A binder for this site on a bacterial HNH endonuclease has to cover nonpolar side chains while living among charged ones. Loops bearing proline and cysteine lie beside helices that present isoleucine and leucine, with lysine, arginine and glutamate close by. Burying the first kind of surface is generally rewarding, while burying a charge without a partner is costly.

The target sequence: MRTKNAKAISAAEGRYLAMVKRMPCAVCSKPATEAEPSEAHHIEQGLHFTAIPLCDDCHRGSFNGIHGQRRIWSVLKKTELSCLNETIRALQS

The starting binder, a 123-residue nanobody: EVQLLESGGGEVQPGGSLRLSCAASGFTFIPPRMSWYRQAPGKQREWVSTIIGDDFTIYAESVKGRFTISRDNAKNTLYLQMSSLRAEDTAVYYCATVKDPSYIYYADDYDYWGQGTLVTVKP

Computed backbone of the complex, before any changes:
């Protein structure tokens, strides 16, 4: 969670975050919609190009979320870095 | 050859129920991710539900609480139990999966699709 003043987001960083929020969850592939966009989870606070798309359950769910027990992450053998790699790969397509 | 074959569609009254099946054959492994999509006449194909592994299920908001996705790995079959059906559920329903289970971002990332089964909910 961000705890201090952040530097202004560059145009490139803003475009990246907007794209991430329209992408399906990097873990479970739940589609993003206008009513239910993906959340941009920062692997490293303040580093906007480390954001990955997560649905609320894979992000904050008590059983499946990265901030919870991470069950679905373990089942699919996903890590934050593997999700970032796949996010970047999808954007290069 | 990998094949997906949907069945169980038909006509129902509003509030009725149907169970769709999708028989999978020709896979050398049990697909870890299987999904249902639907397409109403004149509309784009719409995601309905996904199952990952045995018991991780996710649903489109429009069907949550009314539809249940499940699978029987011994029969290599995917199911969609639909209840409380409404006129807006009228569509051709397709099952889909991928060759590479790494991840899927969009509908066109799915490698294998069935031919579809028509569900008609009377007005």
């Amino acid at each position: 969670m961000r705890t201090k003043n952040a530097k202004a987001i560059s145009a490139a960083e803003g475009r990246y975050l907007a794209m991430v929020k329209r992408m399906p969850c990097a873990v479970c592939s739940k589609p993003a919609t206008e009513a239910e966009p993906s959340e941009a989870h920062h692997i490293e606070q303040g580093l906007h190009f480390t954001a990955i798309p997560l649905c609320d359950d894979c992000h904050r769910g008590s059983f499946n979320g990265i901030h919870g027990q991470r069950r679905i992450w373990s089942v699919l053998k996903k890590t934050e870095l593997s999700c970032l790699n796949e996010t970047i790969r999808a954007l290069q397509s | 050859e990998v094949q997906l074959l949907e069945s169980g569609g038909g006509e129902v009254q509003p509030g009725g129920s149907l169970r769709l099946s999708c028989a999978a054959s020709g896979f050398t492994f049990i697909p870890p991710r299987m999904s249902w999509y639907r397409q109403a006449p004149g509309k784009q194909r719409e995601w309905v539900s996904t199952i990952i592994g045995d018991d991780f299920t996710i649903y489109a908001e429009s069907v949550k609480g009314r539809f249940t996705i499940s699978r029987d790995n011994a029969k290599n079959t995917l199911y969609l139990q639909m209840s409380s059906l409404r006129a807006e559920d009228t569509a051709v329903y397709y099952c889909a999966t991928v060759k590479d289970p790494s991840y899927i971002y969009y509908a066109d990332d799915y490698d294998y699709w069935g031919q579809g089964t028509l569900v008609t909910v009377k007005p």

Residues are numbered sequentially along each chain, not by an antibody scheme. Every structure and outcome here was computed, and none was measured in a lab. Each variant was compared with the reference, the best design up to that point.

The first variant carried Y103E in the binder's CDR3, and of the two designs, the reference was the better predicted binder. Y103 had rested against the target's E86 and R89, whereas the glutamate variant could not be placed reliably. Losing the ring and bringing a negative charge near E86 may both have hurt.

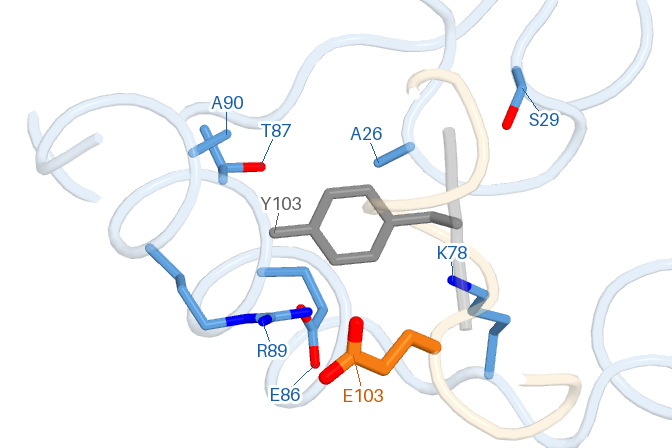
Y103E laid onto the reference pose near E86 and R89, with the old side chain gray, the new one orange and target residues blue. In every panel, a dashed line is a polar contact in that particular model; the text counts only contacts that most of the models share.

P101T, also in CDR3, likely made the nanobody a tighter binder, and this variant became the reference. Proline had made no consistent contact. Threonine lay against the target's L76, and its backbone hydrogen-bonded to K78. Removing the proline ring perhaps freed the loop to approach them.

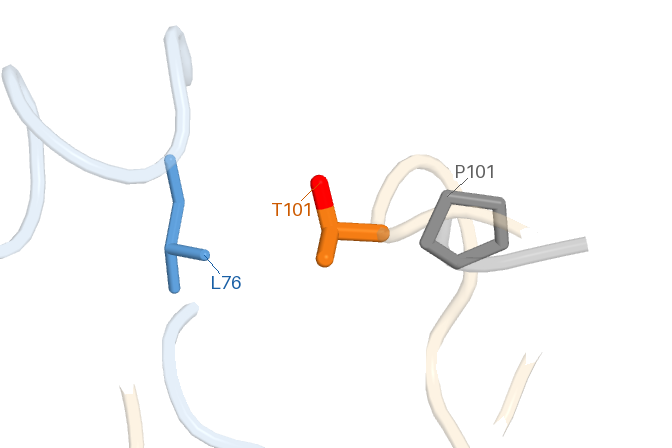
P101T beside the target's L76.

With I52N in CDR2, the predicted complex was far looser. I52 had sat against the target's C28, I72 and L76, and the variant had no dependable placement. A polar amide is probably a poor partner for that nonpolar patch.

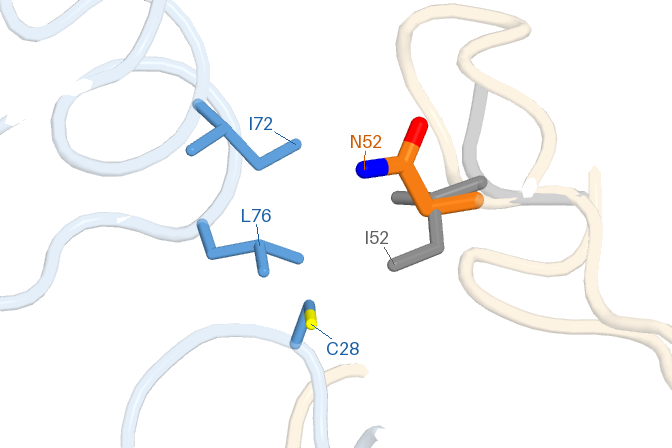
I52N laid onto the reference pose, with target residues C28, I72 and L76.

After R33G in CDR1, the modelled interface was much less stable. The arginine had hydrogen-bonded to the backbone of the target's C28, and with glycine no convincing arrangement emerged. Glycine removes the whole side chain and loosens the backbone, so the lost bond need not have been the cause.

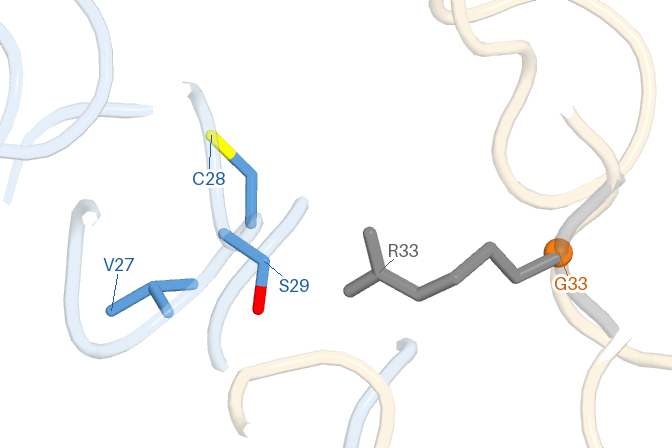
R33G overlaid on the reference pose beside the target's V27, C28 and S29.

Between the I52L variant and the reference, the prediction favored the reference by a wide margin. Isoleucine's fit against the target's C28, I72 and L76 gave way to an uncertain pose. Leucine has the same size and similar greasiness but branches one carbon farther out, which suggests that shape mattered here.

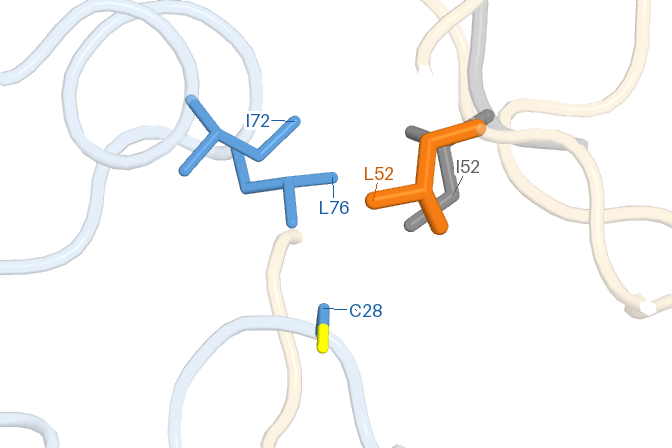
I52L on the reference pose, among the target's C28, I72 and L76.

R33L was predicted to tighten binding, and it joined P101T in the reference. Leucine gave up the hydrogen bond to the target's C28 and only grazed that residue. Elsewhere, the binder's T101 gained a hydrogen bond to the backbone of target L76, and Y103 met target C25. Read alongside R33G, this suggests that position 33 benefited from some bulk but could do without arginine's charge.

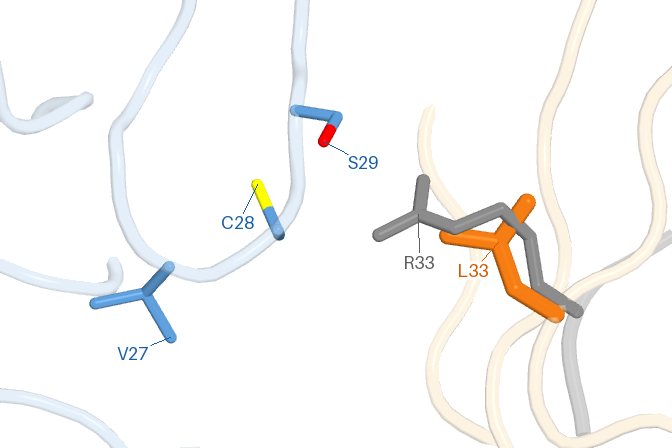
R33L next to the target's V27, C28 and S29.

The complex bearing I104M in CDR3 was expected to be far looser. Isoleucine had touched the target's S29 and bonded to it through its own backbone. Methionine's backbone bonded to target K78 instead, in a shifted pose. The binder's L33 and Y106 picked up contacts, but Y103 lost its hold on target P24 and C25. The longer, more flexible side chain may have seated the loop less well.

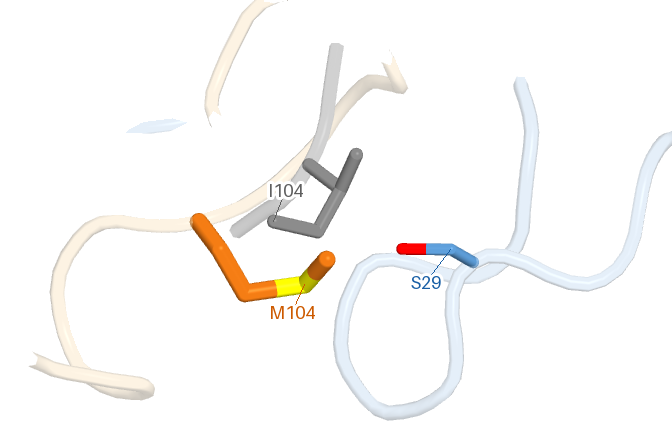
I104M near the target's S29, with the old binder laid onto the new pose.

I52Y left the computed interface much less stable. The nanobody adopted a different pose, with tyrosine against the target's R71 instead of C28, I72 and L76. The ring was probably too large for the space isoleucine had filled, again pointing to a strict shape requirement.

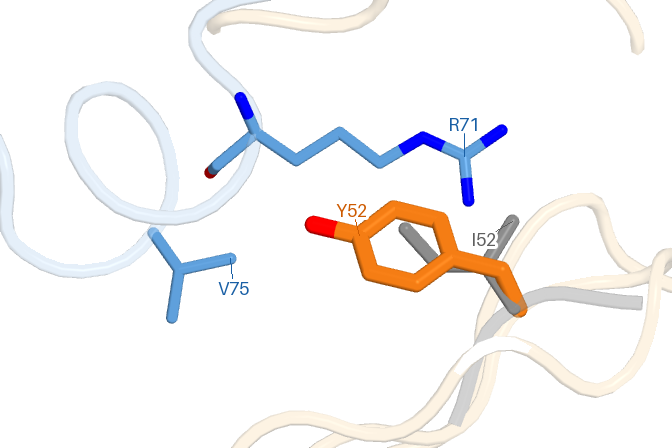
I52Y with the target's R71 and V75, the old binder overlaid on the new pose.

Of the reference and the Y105L variant, the variant was by far the better predicted binder, and its substitution was carried forward. This CDR3 tyrosine had lain across the target's M23, P24 and A90. Leucine instead settled against target S29 and hydrogen-bonded to it through its own backbone.

Its neighbors rearranged too. The binder's I104 moved onto target P24, Y103 left P24 for R89, and F56 reached C58, while T101 lost its bond to the L76 backbone. The benefit may have come from this reseating of CDR3 as much as from leucine's own contacts.

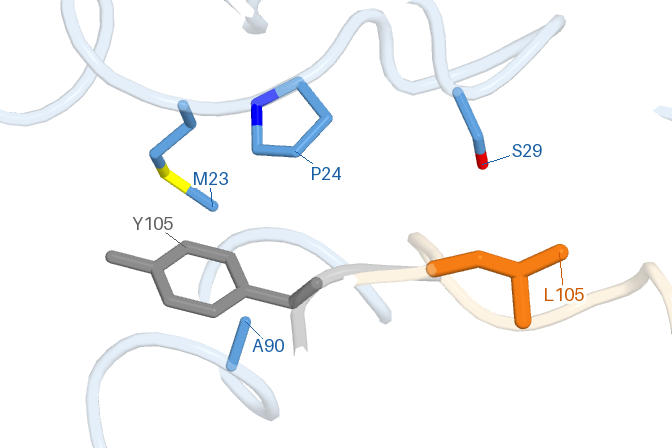
Y105L with the target's M23, P24, S29 and A90.

I104D likely made the nanobody a much looser binder. In the new reference, I104 nestled among the target's P24, A26, E86 and T87, but the aspartate variant could not be positioned with confidence. Putting a carboxylate on that partly nonpolar surface, close to E86, was presumably costly.

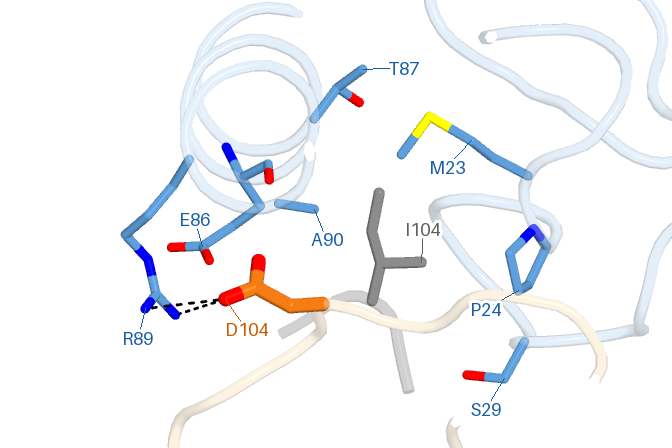
I104D among target residues including P24, E86 and T87.

With F56W in CDR2, the modelled complex was looser. Phenylalanine had contacted the target's C28, C58, N64 and I72. Tryptophan kept N64 and I72 and reached R71, but left the cysteines, as though its larger ring could not occupy the same spot.

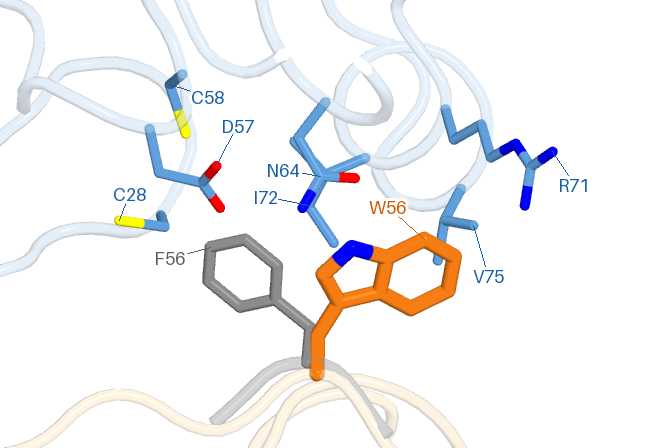
F56W with the target's C28, C58, N64, R71 and I72.

After Y103W, the interface was predicted to be less stable. Both tyrosine and tryptophan leaned on the target's R89, so the contacts do not explain the difference.

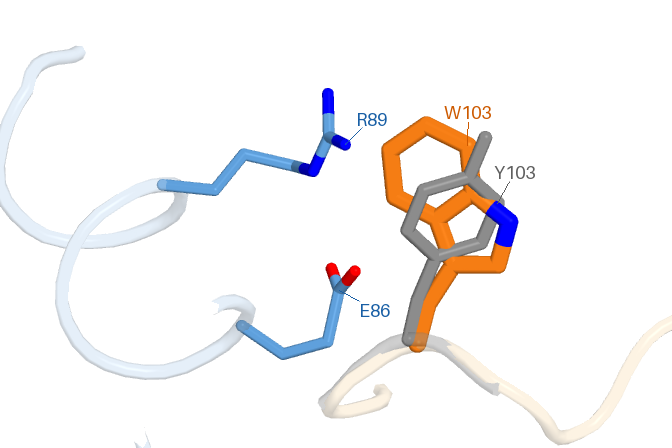
Y103W beside the target's E86 and R89.

Set against the I58G variant, the reference was much the better predicted binder. This framework isoleucine had covered the target's C28 and K30. Glycine kept no lasting contact and the pose shifted, suggesting that the side chain had helped hold the nanobody in position.

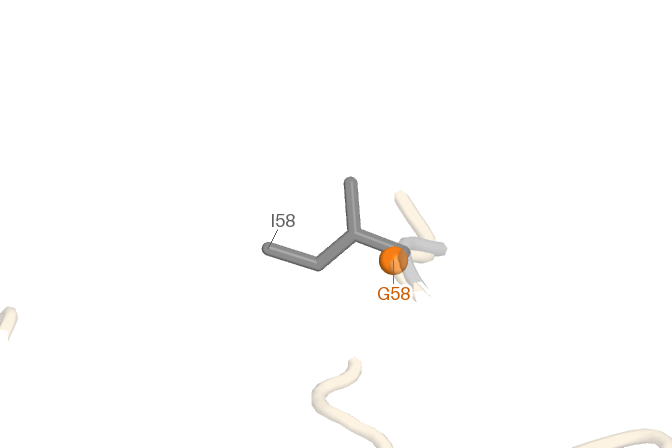
I58G, with the old binder laid onto the new pose and no target residue near enough to draw.

I58F was expected to loosen binding. The ring kept the target's C28 but traded K30 for D57 and C58. Meanwhile the binder's F56 moved off target C28 and C58 and onto R71 and V75. The two rings may have competed for space, so position 58 seemed to need a side chain of moderate size.

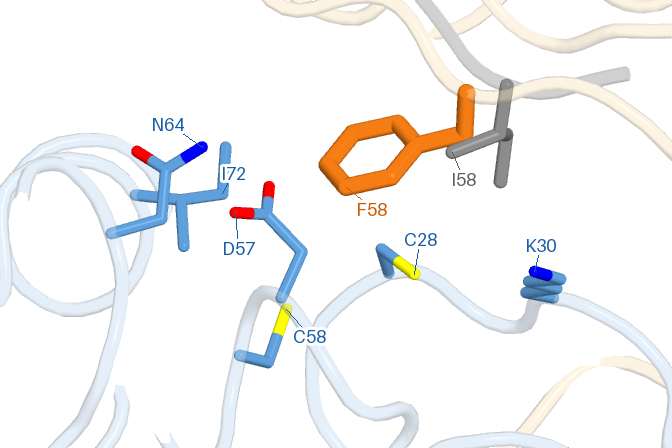
I58F with the target's C28, K30, D57 and C58.

The complex bearing F56Y was predicted to be about as tight as before, and the reference kept phenylalanine. Tyrosine retained the target's C28, N64 and I72, lost C58 and added a hydrogen bond to D57. That bond may have just repaid the lost contact and the cost of taking a hydroxyl out of water.

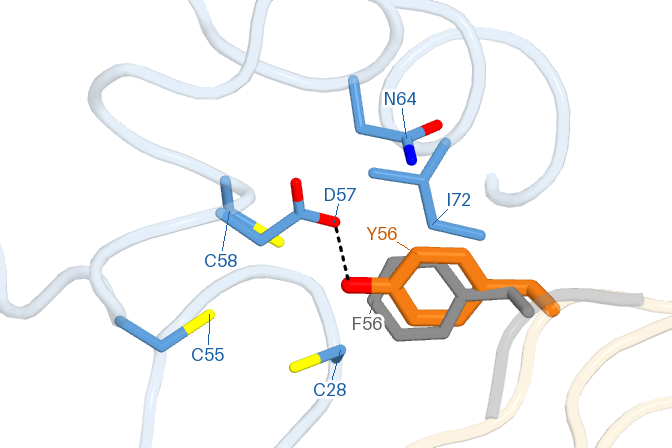
F56Y with the target's C28, D57, C58, N64 and I72.

L105G made the modelled interface far less stable. Where leucine had pressed against the target's S29 and formed a backbone hydrogen bond, glycine only brushed P24 and S29. The binder's F56 also lost target C28 and C58, so a more flexible CDR3 may have unsettled other parts of the interface.

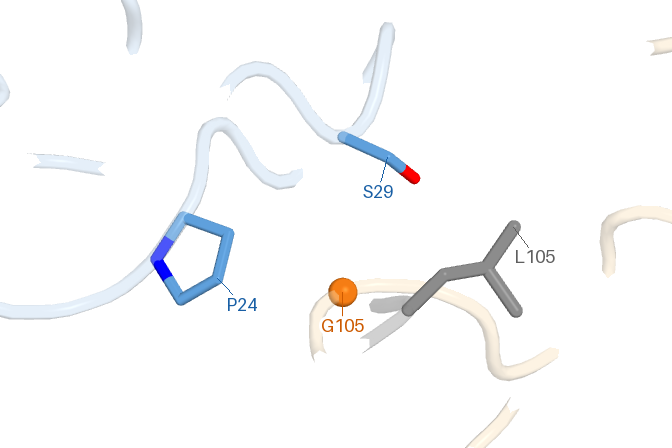
L105G near the target's P24 and S29.

Between the reference and the S102G variant in CDR3, the prediction strongly favored the reference. Serine had only skimmed the target's K78 and E86. Glycine formed a backbone hydrogen bond to K78, but the binder's T101 lost its own. Y103 swung from target R89 to M23 and P24, and framework W47 lost target K30. Serine's contribution was probably to the shape of the loop.

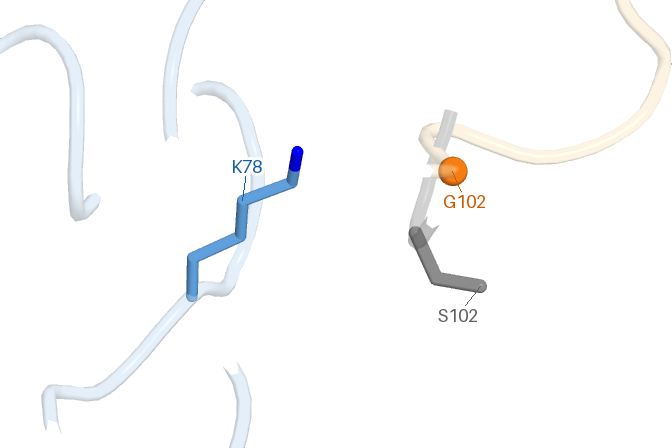
S102G beside the target's K78.

The best design overall combined R33L+P101T+Y105L. It was predicted to bind far better than the start, and its interface was modelled with confidence.

Its sequence: EVQLLESGGGEVQPGGSLRLSCAASGFTFIPPLMSWYRQAPGKQREWVSTIIGDDFTIYAESVKGRFTISRDNAKNTLYLQMSSLRAEDTAVYYCATVKDTSYILYADDYDYWGQGTLVTVKP

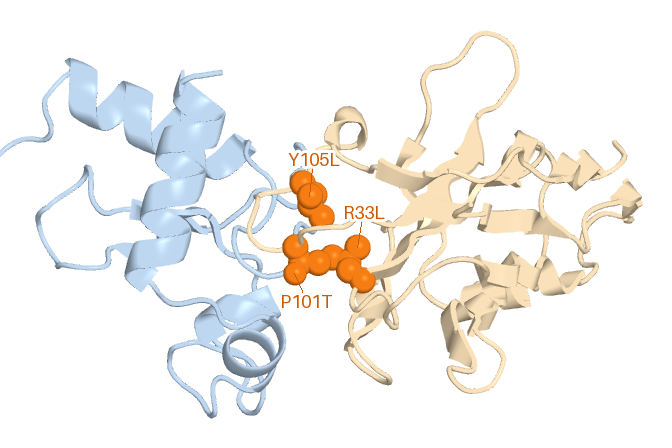
The final complex, with the target pale blue, the binder pale orange and the side chains of R33L+P101T+Y105L as orange spheres.

For this target, the predictions favored closely fitted nonpolar side chains around its C28, I72 and L76. On the binder, that meant isoleucine at 52, where even leucine fared badly, phenylalanine or tyrosine at 56, and isoleucine at 58, with W47 lying against the target's K30 and P31. At binder position 33, leucine was preferred to arginine or glycine despite making little contact.

In CDR3, they favored threonine at 101 against the target's L76 and K78, serine at 102, tyrosine at 103 against R89, isoleucine at 104 by P24 and A26, and leucine at 105 on S29. The changes to avoid were glycine at 33, 58, 102 or 105, acidic residues at 103 or 104, methionine at 104, a polar amide at 52, and bulkier aromatic replacements at 52, 56, 58 or 103, with tyrosine at 56 the tolerated exception.